# Fitting a helical minibinder to a DNA-binding protein

How does a helix grip a patch of strands and loops? This site on a DNA-binding protein mixes greasy side chains with exposed backbone and charged groups, so a partner has to cover the former without stranding the latter away from water. Our candidate is a 91-residue minibinder. Every structure and outcome here is computed, and none is measured in a lab.

Target sequence: MDYMTLKEASEKWGVTPRRINYYCAGGRIPGAVKMATIWLIPKDAEKPSDRRRRKRGDVCDKDCNM

Starting binder: SNPEAEKAKKIREIAAKLKEILEEVKEKKKAKGGKLDEEELSELALEFLSVASGLPKHAQPPAIALFNRVADGKEDNIDGALRRIVAKALQ

Co-folded model of the target and the binder:
Amino acid sequence: MDYMTLKEASEKWGVTPRRINYYCAGGRIPGAVKMATIWLIPKDAEKPSDRRRRKRGDVCDKDCNM
Amino acid sequence: SNPEAEKAKKIREIAAKLKEILEEVKEKKKAKGGKLDEEELSELALEFLSVASGLPKHAQPPAIALFNRVADGKEDNIDGALRRIVAKALQ
Repeated sequence: MDYMTLKEASEKWGVTPRRINYYCAGGRIPGAVKMATIWLIPKDAEKPSDRRRRKRGDVCDKDCNM
Repeated sequence: SNPEAEKAKKIREIAAKLKEILEEVKEKKKAKGGKLDEEELSELALEFLSVASGLPKHAQPPAIALFNRVADGKEDNIDGALRRIVAKALQ
């Protein structure tokens, strides 16, 4: 399996290295591995989902009114 | 033709390649006064992970942990650690 650096992922996805580091630390990139001080990301990994854009819909149903 | 002997041979060959990479990390740290720049570390880490991916999945985490200890200068016995990883891979 081929891996890319955080810098390479930044260039590929158009996302800052700081944000990609946040994704890696949050477990949002499956298969990402931290080796010593660097993150390695599978080259076939998908950019983490942008579910926040849809998040403003119905948030709670059962416990919000209880 | 002994399938278990073939598996063991392949795993030991992988371990030998891992050892070479770990010794290079150690040598480069020594040559540079205890630090590796990120470019060198990235190249060694990429190579290490590529080789370690040939191990059974349950043996890959200990191999990655070994790389981390060597990169931090906290591993005194690379050979012993690799022997334990080989033993785990053969389980």

Each round makes a few swaps in the incumbent, the best design so far. They carry forward only if the variant beats it.

## L41→Y + L46→F

Binder L41 rests on target A36 and I38, and binder L46 on target Y3 and L40. Does making both aromatic benefit binding?

No, it is predicted to be detrimental. The variant has no reliable placement on the target, so crowding by the larger rings is only a guess.

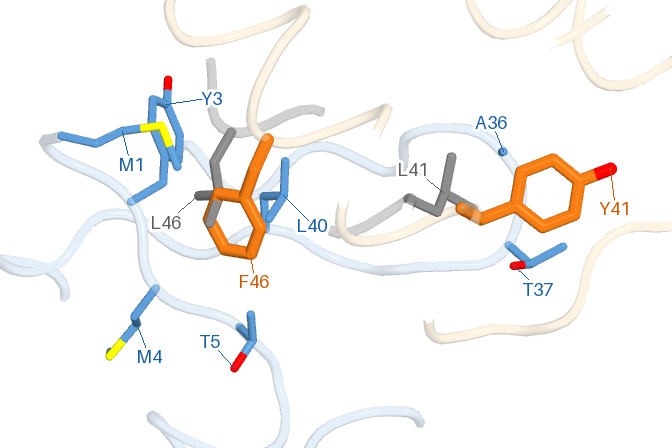
L41→Y + L46→F near target Y3, A36 and L40, with old side chains gray, new ones orange and target residues blue. These views use one predicted model apiece and draw its polar contacts as dashes; the description keeps to bonds found in a majority of the models.

## F48→W + N68→L

Binder F48 touches target M35, while binder N68 hydrogen-bonds to the backbone of target A36. Are tryptophan and leucine an improvement?

No, the prediction is a regression, with the binding geometry uncertain. Leucine's side chain cannot make that hydrogen bond, though tryptophan's bulk could also be responsible.

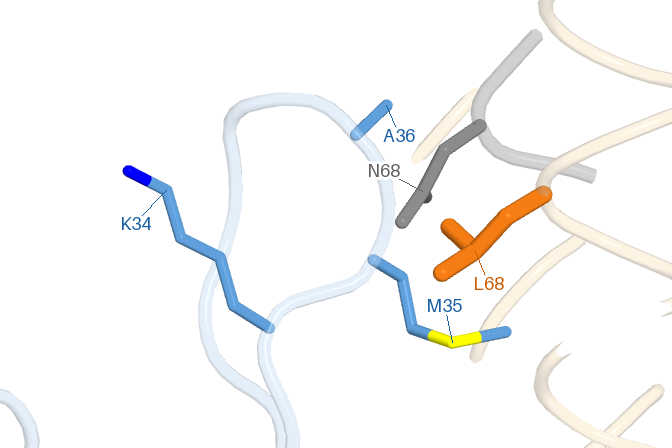
N68→L beside target K34, M35 and A36.

## A45→F + I64→E + F67→Y

Binder A45, I64 and F67 all meet target M35, and I64 also reaches target V33. Can a variant replacing all three out-bind the incumbent?

No, it is predicted to fall far short, and no trustworthy complex emerges. Extra bulk and a charge around a greasy methionine may both be unwelcome.

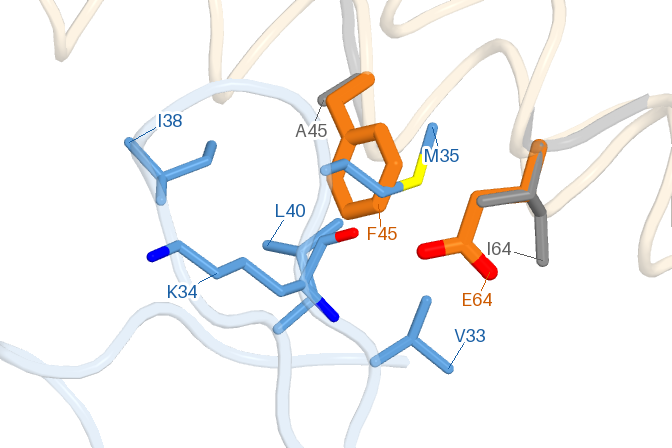
A45→F + I64→E, laid onto the earlier design's pose, near target V33 and M35.

## S42→F + L49→F

Binder S42 only grazes target T5 and I38, while binder L49 lies against target Y3, M35 and L40. Do two phenylalanines make a weaker or stronger partner?

Far stronger, the prediction says, and this becomes the incumbent. Binder F42 spreads across target Y3, M4, T5, I38 and L40. Binder F49 meets target Y3, V33 and L40, while binder I64 lets go of V33. The ring at 42 plausibly buries surface that serine left open, but the two swaps share the credit.

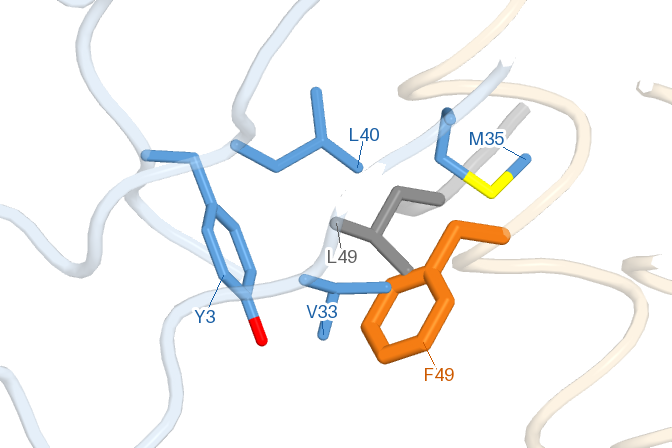
L49→F among target Y3, V33, M35 and L40.

## E24→K + F42→S + L49 restored by F49→L

Binder E24 has no lasting contact with the target, whereas binder F42 and F49 share target Y3 and L40. How does reversing that charge and undoing both rings affect the bound state?

The modelled complex is greatly destabilised. Binder K24 stays off the target, and S42 and L49 resume their original contacts. Binder A45 and L46 pick up some neighbouring surface, apparently too little to replace the rings, and I64 loses target M35.

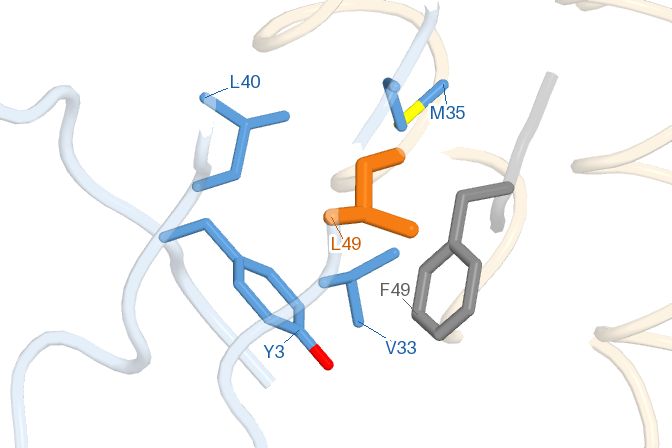
F49→L among target Y3, V33, M35 and L40.

## E47→K + S50→K + N68→D

Binder E47 and S50 make no steady contact, and binder N68 bonds to the backbone of target A36. Are these changes in charge beneficial?

Yes, predicted binding improves, and all three join the incumbent. Binder K50 forms a salt bridge with target D2, D68 keeps the backbone bond, and K47 stays unengaged. Binder I64 slips off target M35. The new charge pair is an appealing explanation, though it is not tested alone.

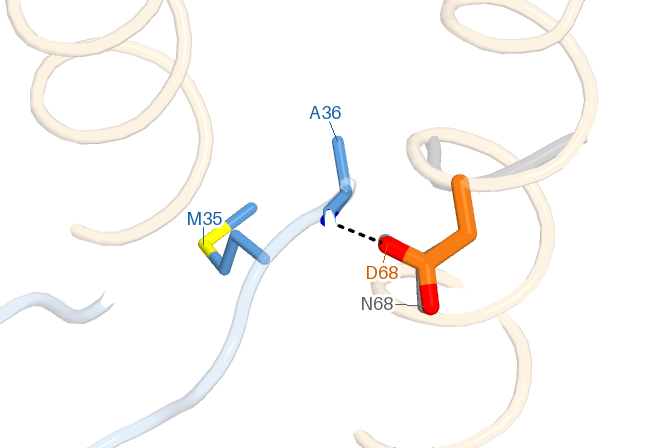
N68→D beside target M35 and A36.

## F42→S + F49→L + K50→S

Binder F42 covers the patch around target M4, F49 now spans target Y3, V33, M35 and L40, and K50 pairs with target D2. Is restoring the starting residues an improvement?

No, it is a large computed regression. The salt bridge disappears and binder S42 merely brushes target T5 and I38. Binder L49 keeps the same partners, which suggests that more of the loss lies at 42 or 50.

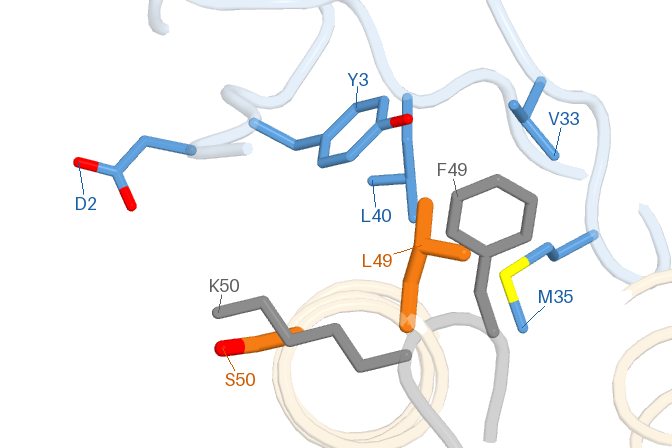
F49→L + K50→S near target D2, Y3, M35 and L40.

## F42→D + F49→L + D68→N

Binder F42 and F49 both lean on target Y3 and L40, and D68 holds the backbone of target A36. Can aspartate, leucine and asparagine out-bind them?

No, they fall far short in the prediction, and the binder shifts position. Its D42 hydrogen-bonds to target T37 and its N68 to the backbone of target K34, while its L46 leaves target Y3 and L40. The new polar bonds seem a poor trade for the lost hydrophobic packing.

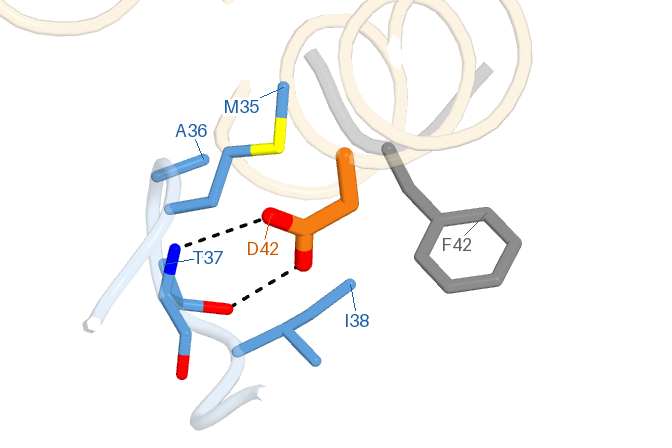
F42→D near target T37 and I38, with the old binder laid onto the new pose.

## A45→G + F49→Y + K50→H

Binder A45 sits on target M35, F49 on the cluster including target Y3, and K50 beside target D2. Is this variant a weaker or stronger partner?

Weaker, by the computation. Binder G45 makes only glancing contact, Y49 loses target Y3, and H50 forms no salt bridge, although I64 regains target M35. Any of those losses could matter, and glycine may also loosen the helix.

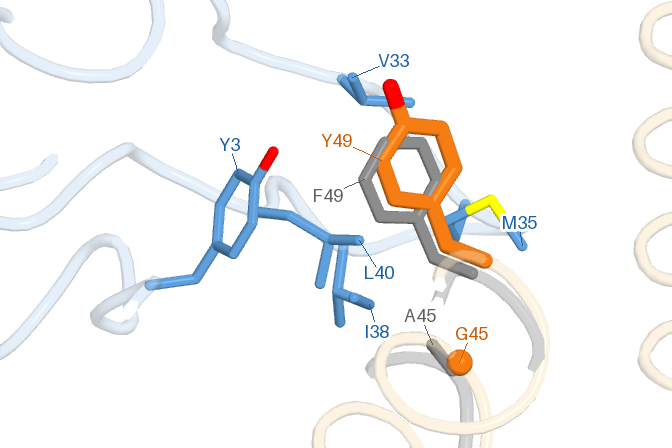
A45→G + F49→Y near target Y3, V33, M35 and L40.

## F42→L + F48→Y

Binder F42 reaches from target Y3 across to I38, and binder F48 touches target M35. What do leucine and tyrosine do to the bound state?

It is predicted to be greatly destabilised, with no dependable structure to inspect. Leucine may be too small to stand in for the ring, but the added hydroxyl is also a suspect.

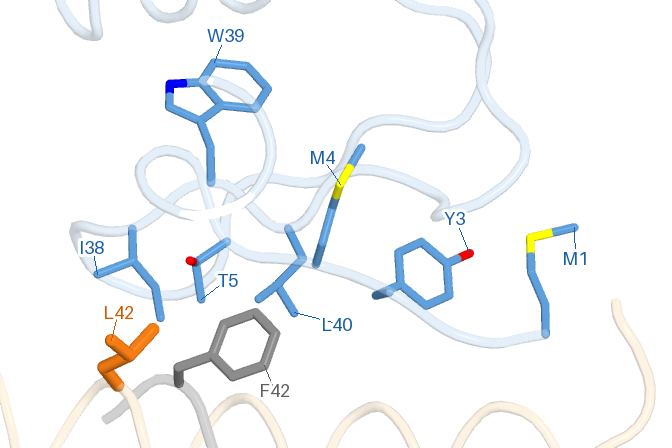
F42→L near target Y3, M4, T5, I38 and L40.

## F42→S + A45→I + F49→L

Binder A45 contacts target M35 from between F42 and F49, which share target L40. Is it beneficial to enlarge the middle residue and shrink its neighbours?

No, it is computed to be highly detrimental. The docking is too uncertain to read contacts from, but isoleucine evidently fails to make up for the missing rings.

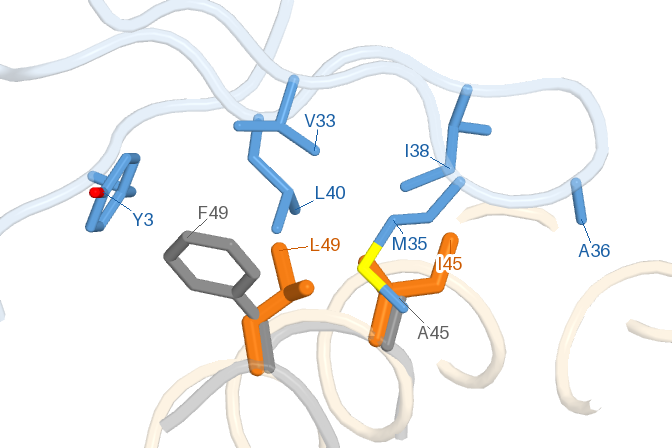
A45→I + F49→L, laid onto the earlier design's pose, near target M35, I38 and L40.

## F42→S + F49→L

Here only the two binder rings over target Y3 and L40 change, with K50 and D68 left in place. Does binding improve?

No, predicted binding regresses sharply. Binder L49 meets the same target residues as F49, while S42 skims just T5 and I38. Binder A45 and L46 extend to target I38 and M4, respectively. This isolates the value of the pair, and the contacts hint that F42 contributes more.

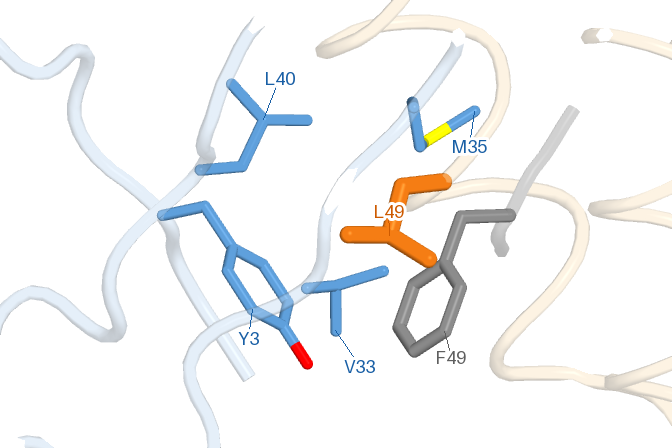
F49→L against target Y3, V33, M35 and L40.

## F42→Y + F67→H

Binder F42 lies over the patch around target M4, and binder F67 against target M35 and A36. Can more polar rings out-bind the incumbent?

No, they are predicted to fall far short. Binder Y42 keeps most of the packing and hydrogen-bonds to the backbone of target Y3. Binder H67 loses target A36, and I64 regains target M35. These modest changes don't readily explain so large a drop, though removing water from the polar groups may be costly.

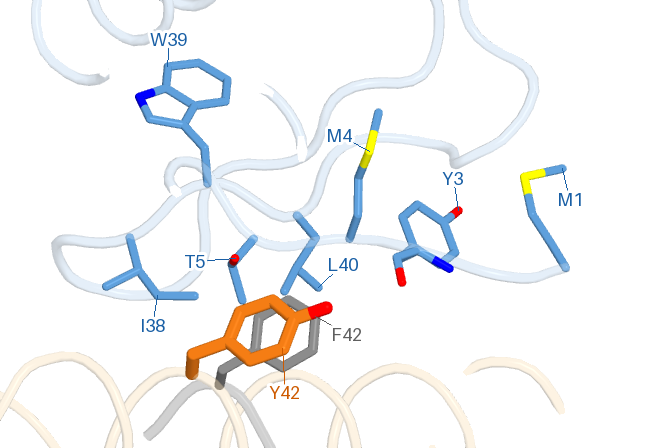
F42→Y near target Y3, M4, T5, I38 and L40.

## F42→I + A45→F + A71→D

Binder F42 covers target I38 and its neighbours, A45 meets target M35, and A71 just reaches target A36. Does moving the ring along the helix and adding an acid give a weaker or stronger partner?

Much weaker, the modelling suggests, and it finds no convincing arrangement. Position 45 may lack room for a ring, although either other swap could account for the result.

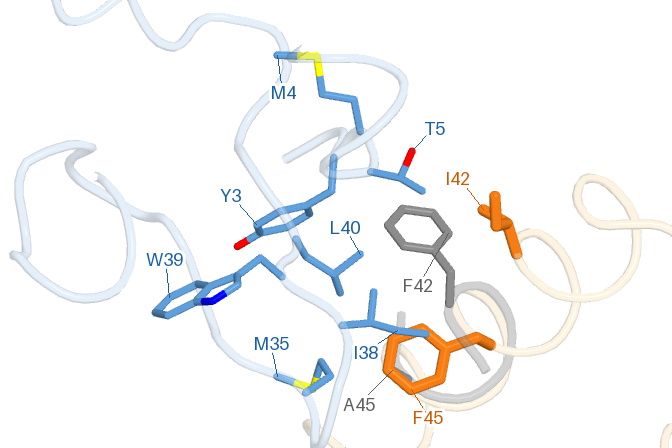
F42→I + A45→F near target Y3, M35, I38 and L40.

## F42→D + F49→L + K50→Q

Binder F42 and F49 press on target Y3 and L40, next to the bridge between binder K50 and target D2. How does the bound state respond to replacing all three?

It is severely destabilised in the prediction, and the binder's position is unresolved. A likely cause is placing an acid against greasy surface while giving up a charge pair.

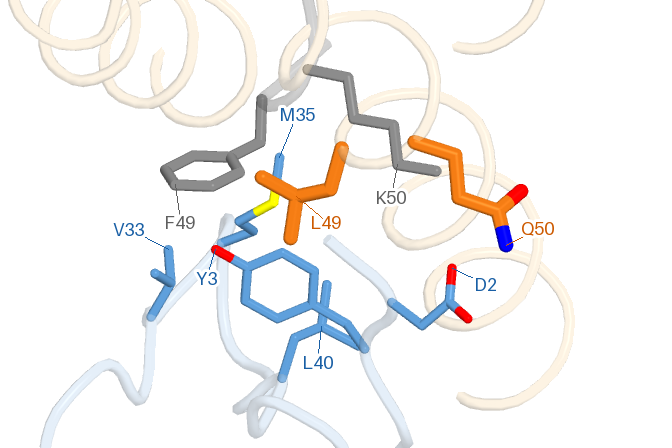
F49→L + K50→Q near target D2, Y3, M35 and L40.

## N2→P + D37→S + Q60→L

Binder N2 in the first helix, D37 in a loop and Q60 in the third helix all lack persistent target contacts. Can changing them benefit binding?

Yes, it is predicted to be beneficial, and the three swaps are kept. None of the new residues holds the target either, so contacts don't explain the gain. An effect on the binder's own fold is possible.

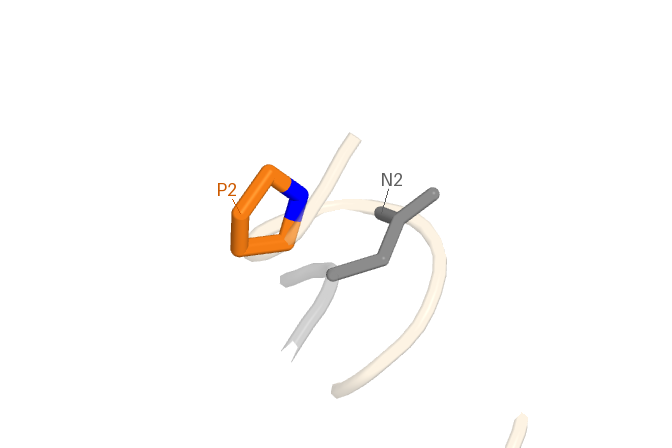
N2→P, with no target residue close enough to draw.

## F42→Y + A45→I + F67→L

Binder F42 covers the patch around target M4, while binder A45 and F67 both touch target M35. Are tyrosine, isoleucine and leucine an improvement?

No, they bring a large predicted regression, without a credible binding geometry. Every variant that enlarges position 45 fares badly, which fits a tight space, though each carries other swaps too.

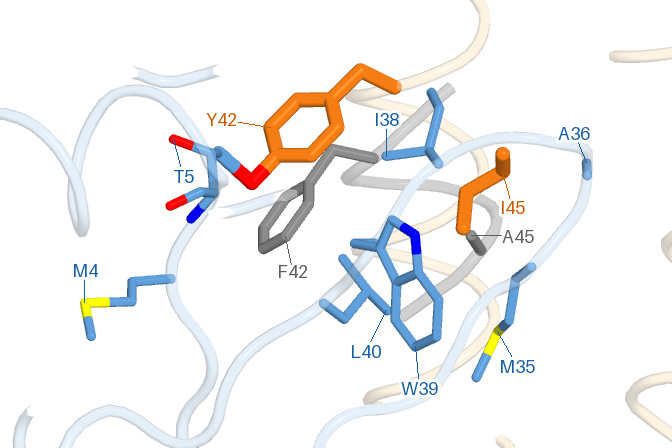
F42→Y + A45→I near target M4, M35, I38 and L40.

## What this target wants

The best design carries N2→P + D37→S + S42→F + E47→K + L49→F + S50→K + Q60→L + N68→D. It is predicted to bind far better than the start, with a confidently modelled interface.

Final binder: SPPEAEKAKKIREIAAKLKEILEEVKEKKKAKGGKLSEEELFELALKFFKVASGLPKHALPPAIALFDRVADGKEDNIDGALRRIVAKALQ

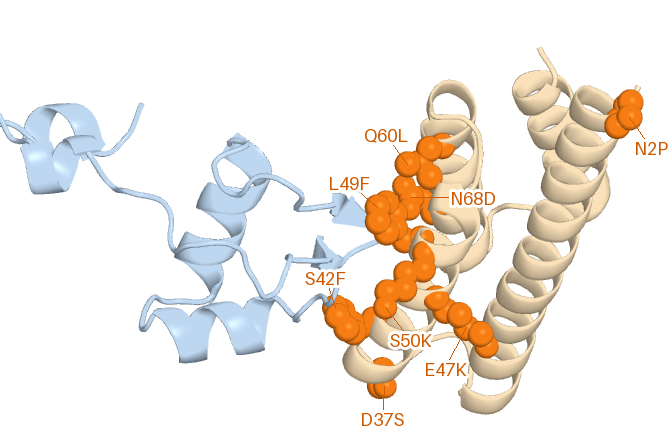
The final complex, with the target pale blue, the binder pale orange and side chains that differ from the start as orange spheres.

The predictions favor broad hydrophobic coverage from the binder's second helix. Phenylalanines at 42 and 49 have the best support, as a pair: both lie on target Y3 and L40, with F42 extending to target M4, T5 and I38, and F49 to target V33 and M35. Binder leucines at 41 and 46 complete that face. Around target M35, the favored arrangement is a small binder A45 among nonpolar F48, I64 and F67.

At the edge, the predictions favor a polar side chain at binder 68 that can bond to the backbone of target A36. Lysine at binder 50 may help through target D2, although that salt bridge is not among the final model's main contacts. They argue against shrinking the phenylalanine pair and, less cleanly because the swaps came in groups, against bulk at 45 or added polarity at 42 and around target M35, even when a new hydrogen bond comes with it.